# Nanobody design against a Herbaspirillum HPt domain-containing protein

A histidine, the residue with which HPt domains relay phosphoryl groups, was the landmark of this site on an HPt domain-containing protein from Herbaspirillum. The rest of the site was mostly helical, with a few loop residues. All structures and effects on binding described here were calculated, and none was measured.

Target sequence: MNDNQYQHINPEPLLEAMGGDAAACRHMFGTFAQSAPATFGRLEDAIKADDAQQVKREAHSLKSMTALVGAGPLTDMLKAIEQQSRAEPPQSAQPQLPELKKLFAAVAGEVRHYVEQVGVPH

Starting nanobody: QLQLVESGGGLVQAGGSMRLSCAASGSFDDFLDGWHRQAPGKQRELVAAIVVPLTAIDDSVKGRFTISRDNTKNTVYLQMNSLKVEDTAVYYCARFRITPYSSPRYWGQGTQVTVSS

Folding the sequences together gives this model.
Amino acid sequence: MNDNQYQHINPEPLLEAMGGDAAACRHMFGTFAQSAPATFGRLEDAIKADDAQQVKREAHSLKSMTALVGAGPLTDMLKAIEQQSRAEPPQSAQPQLPELKKLFAAVAGEVRHYVEQVGVPH
Amino acid sequence: QLQLVESGGGLVQAGGSMRLSCAASGSFDDFLDGWHRQAPGKQRELVAAIVVPLTAIDDSVKGRFTISRDNTKNTVYLQMNSLKVEDTAVYYCARFRITPYSSPRYWGQGTQVTVSS
């Protein structure tokens, strides 16, 4: 059951994994906020360049971060992009880039909101 | 199926250093790896966690403890420096499957760390 008030993230799986430790959960979401935008930027650049090896690396790294914050649809898209980069010959992810950017921005915005609003002193 | 084996605990003087190791049998992909500790009379608490490239370190040990991972050895490390008596606890290695939908959990048996003044 998802009691989540967000459309694009879900803190509940990580909170459960952390044994109900809200401070630890918020800390991991904060780490996403600090690191994920740079990783997304590198992924975007790699997609535009059709650099399949770099797409594979950045999509794999970003996928782990998006799974952490419970961003299911974005995580699934990143899995697909990673698989496309492994194909023989590699399949370009340029067709997915517009939706990828839109979804990432939505996720990042909700993570930022979660970290700032739920950050009332613990 | 998945087995976690901690090592490296023991007795150490305050101010000293110690490195804990957690060897896992099986794939490391898509797991959150972490160290938790439980002091006498206290609840188990998170010390540090890693899912590359993200790490989380509890504020009480920030600057003193570092978590790292060697994927070729399926091993997660906790480097503990400037140890204090209050760091005395049983330290547990844990793995949590990373999915956006659920979080199956795996725990080691624990290793005792005792810090003497």

Residues were numbered sequentially along each chain, not by an antibody scheme, and every mutation was in the binder. In the starting model, CDR2 lay against target H27, M28, T31, F32, M65 and L68, while framework L46 met target M18 and A24. CDR3 reached target P13, E16, A17, A67, L68, G70 and G72. Each round began from the best design so far, the incumbent, which was replaced only when the calculation favored the variant.

1. D33Y with P104V made no appreciable difference to the prediction. Neither position, in CDR1 and CDR3 respectively, held a steady target contact before or after. Elsewhere, binder D30 gained a hydrogen bond to target H60 and binder P100 met target A71 and T75, without evident benefit.

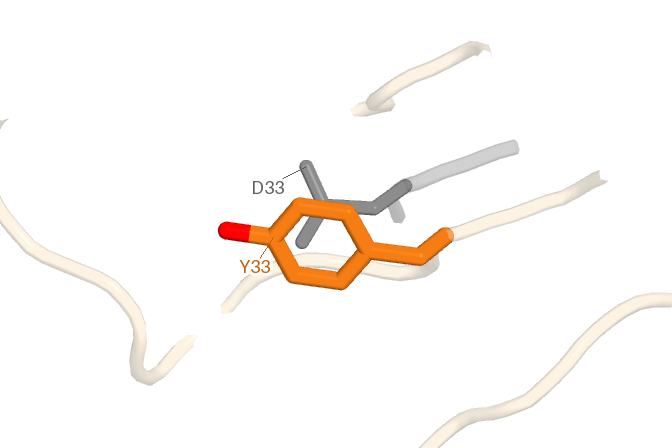
D33Y is shown with the old side chain gray and the new one orange; target residues, blue in the close-ups, were too distant to draw here. These views use one predicted model apiece and draw its polar contacts as dashes; only those that persist from model to model count as bonds in the text.

2. T55Y and S102E were predicted to be harmless but no help. The backbone hydrogen bond at CDR2 position 55 moved from target T31 to H27, and CDR3 position 102 lost its faint contact with target P13. Among other shifts, binder Y101 gained a hydrogen bond to target D76, while binder D58 approached the similarly charged target D21. Gains and losses may have cancelled.

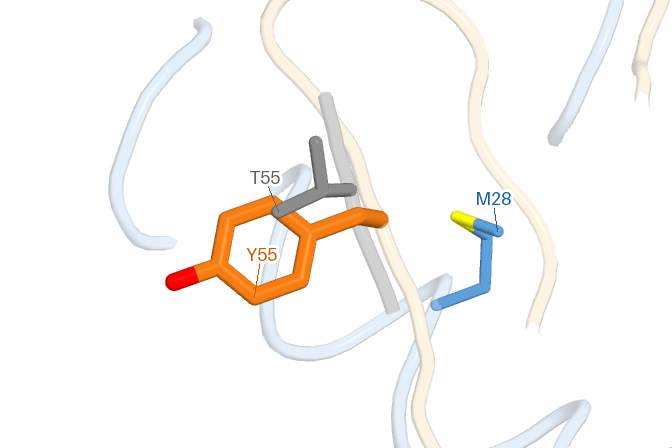
T55Y is shown beside target M28.

3. A56Y with P104T was favored by the calculation, and both mutations entered the incumbent. In CDR2, tyrosine kept alanine's contacts with target H27 and M28 and extended to A24, plausibly because its broad ring covered more of the helix. Binder position 104 still had no steady contact, binder P100 gained target A71, and binder T55 lost its bond to target T31. Tyrosine was the likelier contributor, though this round did not separate the two.

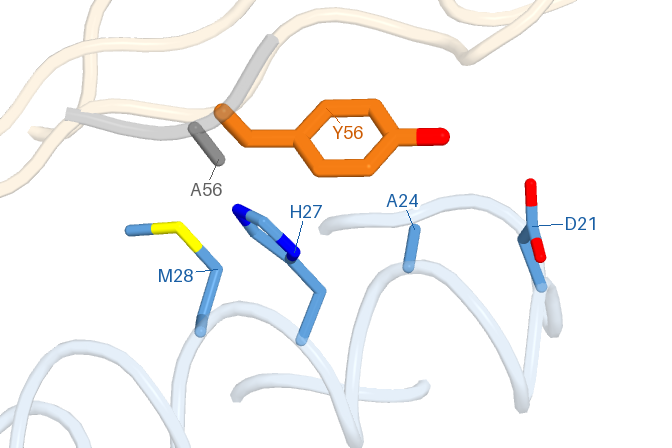
A56Y is shown with target D21, A24, H27 and M28.

4. The combination of V51I, T99E and S103T was disfavored. In CDR2, isoleucine met target L68 as valine had. In CDR3, E99 only grazed target P13, T103 lacked serine's hydrogen bond to the backbone of that proline, and P100 lost target G70 and A71. A less settled CDR3 was a possible cause, but no single mutation could be blamed.

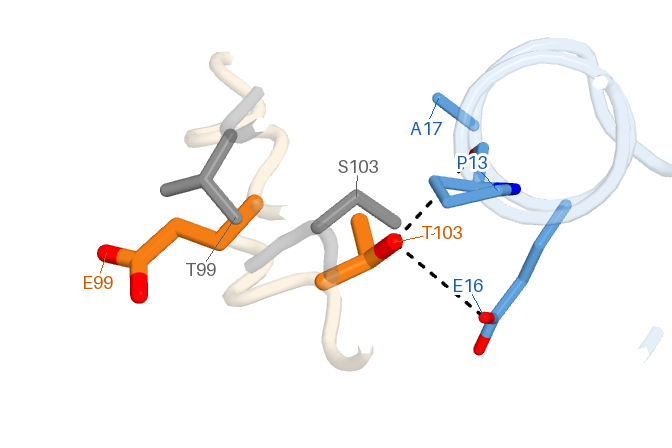
S103T and T99E are shown near target P13, E16 and A17.

5. T55I alone left the prediction essentially unchanged. Threonine had skimmed target H27, M28 and T31, whereas isoleucine made a backbone hydrogen bond to H27. Such a bond needs no particular side chain, which may explain why this position accepted both tyrosine and isoleucine.

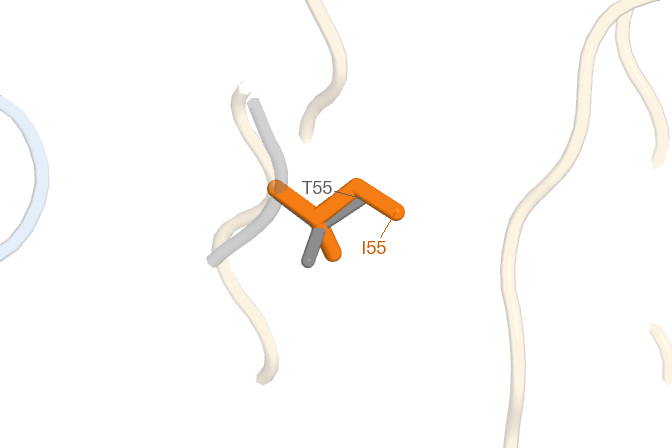
T55I is shown with no target residue near enough to draw.

6. Y56T was predicted to be harmful. The shorter side chain kept target H27 and M28 but no longer reached A24, and the return of binder T55's backbone bond to target T31 did not compensate. This single mutation supported the inference that tyrosine's reach along the helix had mattered in round 3.

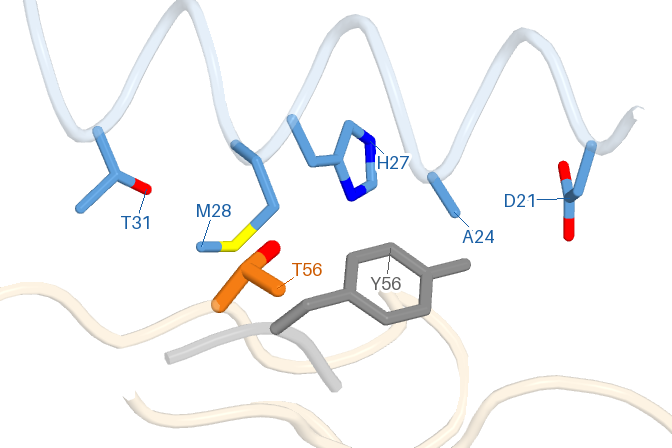
Y56T is shown among target D21, A24, H27, M28 and T31.

7. For I98V, the calculation was indifferent, so isoleucine stayed. This CDR3 residue traded contacts with target A17 and L68 for one with P13. The smaller branched side chain apparently found an adequate alternative on the same nonpolar patch.

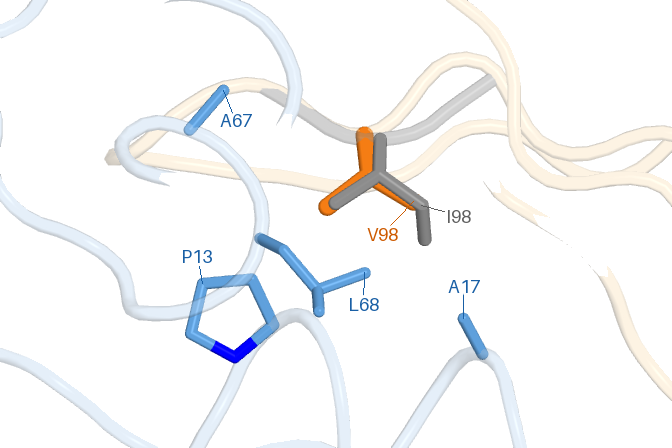
I98V is shown with target P13, A17, A67 and L68.

8. S102I was predicted to be harmless and was not kept. Serine had only brushed target P13, and isoleucine found no lasting partner. Neighboring binder S103 lost its hydrogen bond to the target P13 backbone, suggesting that this bond was dispensable and did not by itself explain round 4.

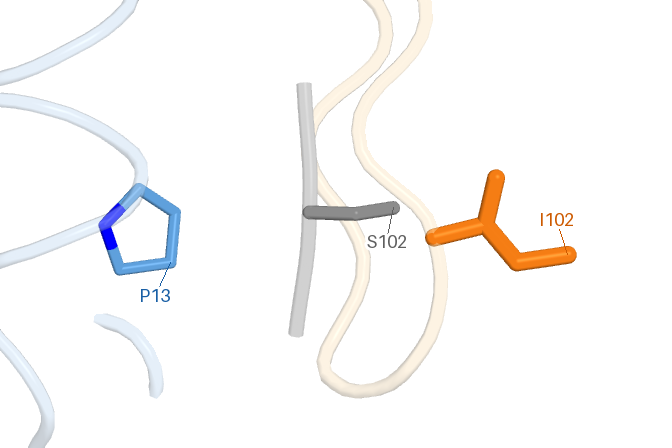
S102I is shown beside target P13.

9. Together, I98L, P100A and S103G were disfavored by the calculation. Binder L98 lay against target P13, L14 and L68, while binder G103 lacked serine's hydrogen bond. Proline at position 100 had fitted against target A67, G70, A71, G72 and T75, of which alanine kept only G70 and T75. Losing the rigid ring against this small-residue loop was a plausible cost, though it was not tested alone.

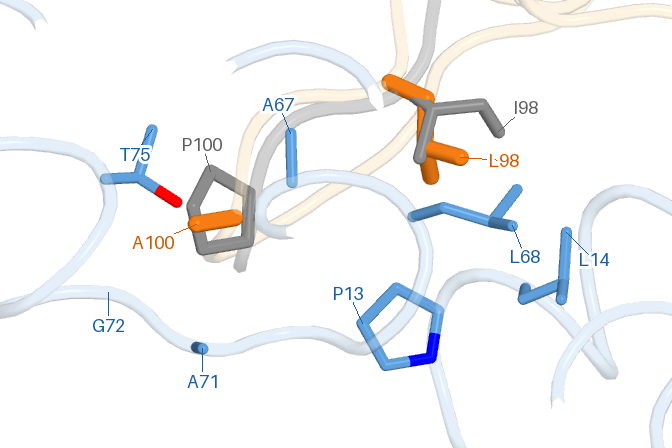
P100A and I98L are shown with target P13, L14, A67, L68, A71, G72 and T75.

10. L32V, A49D and S103K were predicted to be severely harmful as a set. The nanobody could no longer be placed reliably on the target, leaving no new contacts to interpret. Beforehand, binder L32 had lightly touched target L14, A17 and M28, binder A49 had bordered target M18, and binder S103 had bonded to target P13. New charges beside these nonpolar residues may have been costly, but that remained conjecture.

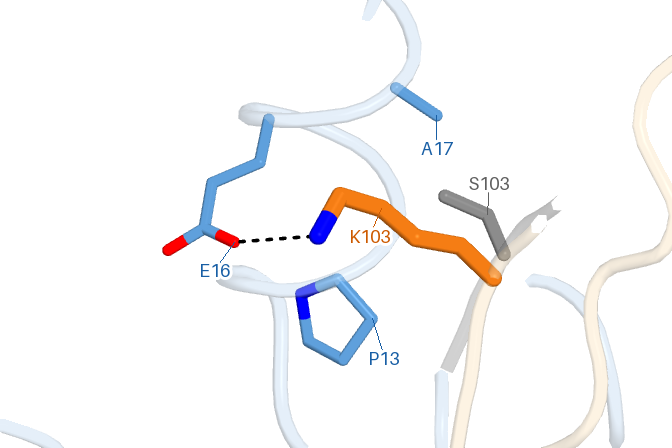
S103K is shown near target P13, E16 and A17.

11. Y101W was neither favored nor disfavored. Tyrosine had rested on target G72, while the larger tryptophan made only glancing contact with target N10 and P13. Binder L32 gained a contact with target L68, perhaps offsetting the loss in CDR3.

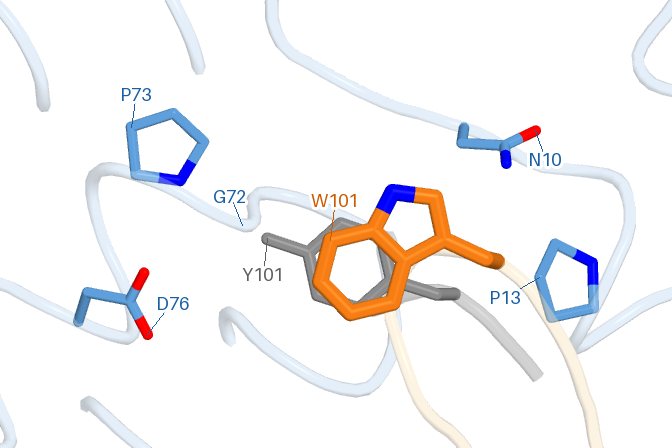
Y101W is shown with target N10, P13, G72, P73 and D76.

12. Pairing L32I with T99L was predicted to be harmful. In CDR1, I32 settled against target L68, while CDR3 position 99 lost its light contacts with target P13 and A67. Binder A49 and I98 gained contacts, but binder S103 lost its hydrogen bond and binder P100 left target G70 and A71. As in round 4, replacing T99 coincided with this loosening, hinting that threonine helped shape CDR3.

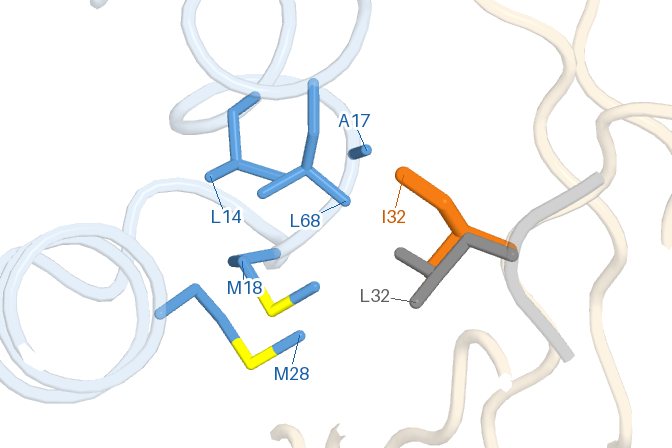
L32I is shown among target L14, A17, M18, M28 and L68.

13. V51L, V52L and F96H were jointly favored, and all three were carried forward. In CDR2, L51 kept target L68 and added S64, while position 52 still lacked a steady contact. In CDR3, histidine stayed against target A17 and added a hydrogen bond to its backbone, which a phenylalanine ring cannot supply. Binder D29 also came to rest on target H60. Either the longer reach or the polar ring could have helped.

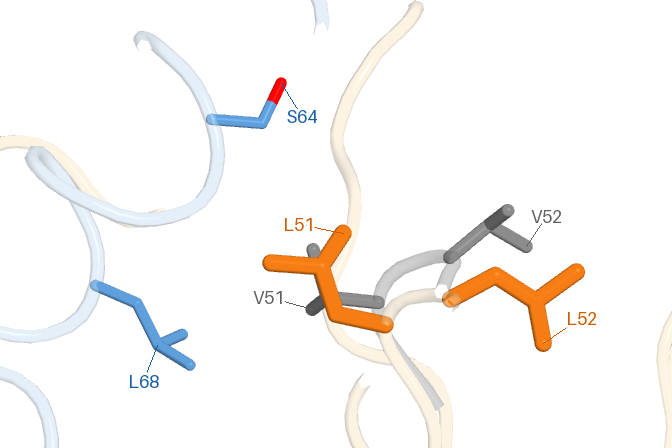
V51L and V52L are shown with target S64 and L68.

14. D29A was neutral in the calculation, and the incumbent stood. This CDR1 aspartate had leaned on target H60, which alanine scarcely reached. That contact with the histidine therefore seemed to contribute little.

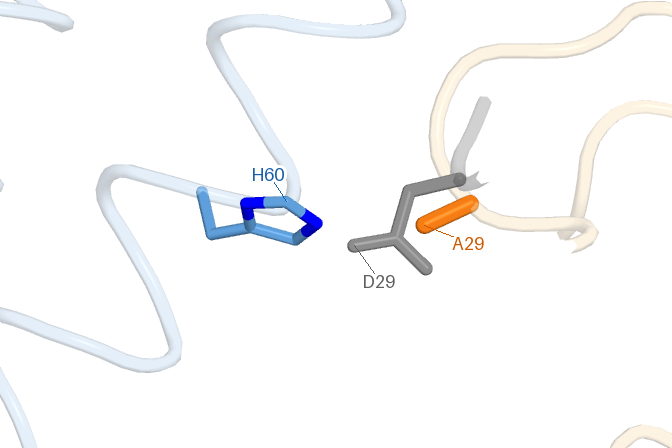
D29A is shown beside target H60.

15. P53N was predicted to be helpful and joined the incumbent. Proline had sat against target M65, whereas asparagine made a hydrogen bond to target S35. Neighboring binder L52 now engaged target S61 and M65, and binder D29 left target H60. The amide suited a serine partner, and removing proline may have freed CDR2 to cover the methionine with leucine instead.

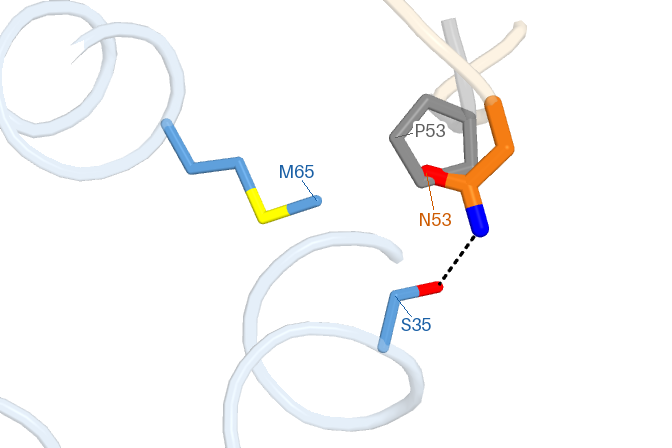
P53N is shown with target S35 and M65.

16. L52F with S102F was disfavored. Binder F52 kept target S61 but exchanged M65 for S64, and binder D30 lost its own packing against that serine. Binder position 102 remained at the fringe of target P13. Since position 102 had tolerated other replacements, a poorer fit of the aromatic ring at 52 was the likelier explanation.

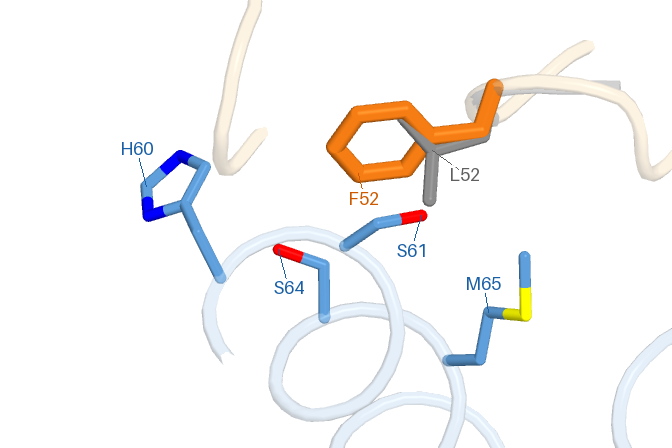
L52F is shown with target H60, S61, S64 and M65.

17. R105G was favored by the calculation and was kept. The CDR3 arginine had made a hydrogen bond to the backbone of target A17, while glycine had no steady contact. Binder H96 also lost its bond to that backbone, and binder D30 its packing against target S64. These contacts did not explain the improvement.

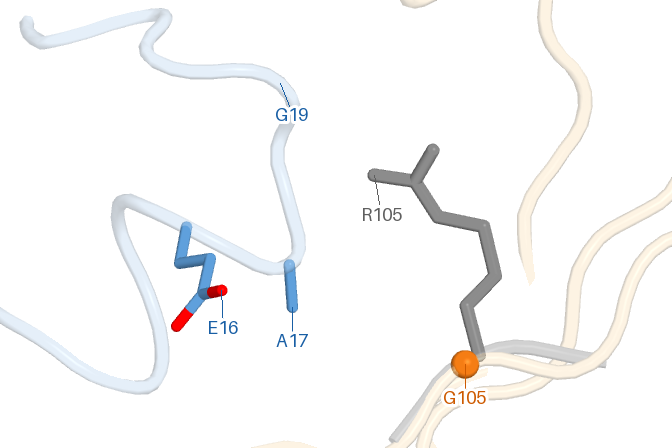
R105G is shown near target E16, A17 and G19.

The best design overall came from round 17 and carried V51L, V52L, P53N, A56Y, F96H, P104T and R105G. The calculation strongly favored it over the starting nanobody, and its interface was predicted with confidence.

Final nanobody: QLQLVESGGGLVQAGGSMRLSCAASGSFDDFLDGWHRQAPGKQRELVAAILLNLTYIDDSVKGRFTISRDNTKNTVYLQMNSLKVEDTAVYYCARHRITPYSSTGYWGQGTQVTVSS

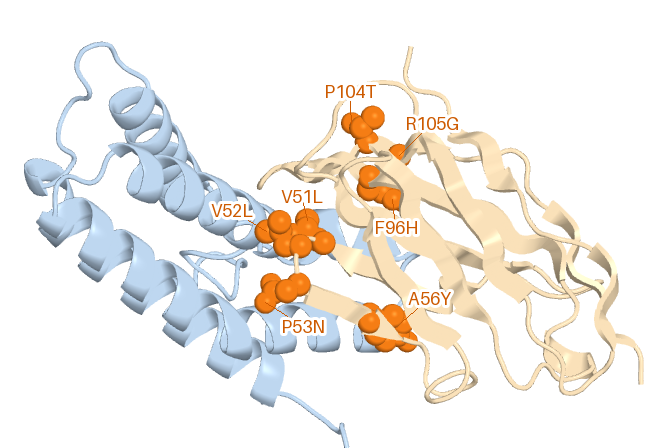
The whole final complex is shown with the target pale blue, the binder pale orange and the side chains that differ from the start as orange spheres.

For this target, the predictions favored an interface carried mainly by CDR2 and CDR3. In CDR2, the clearest preferences were a large aromatic residue at 56, spanning target M18, A24, H27 and M28, and asparagine at 53 to bond with target S35. Leucines at 51 and 52 covered target S61, S64 and M65, though neither was tested alone. Binder L54 and L46 supplied further nonpolar contacts, and binder D30 bonded to target H60 and S64, but these positions were never varied.

In CDR3, the favored pattern was histidine at 96 against target A17, a branched nonpolar residue at 98, threonine at 99, proline at 100 against the target G70–A71 loop, and glycine rather than arginine at 105. Binder positions 29, 55, 101 and 102 accepted single replacements without predicted gain. The predictions argued against shrinking binder Y56 and, on evidence from combined mutations only, against replacing binder T99 or P100, placing phenylalanine at 52, or introducing charges at 49 and 103.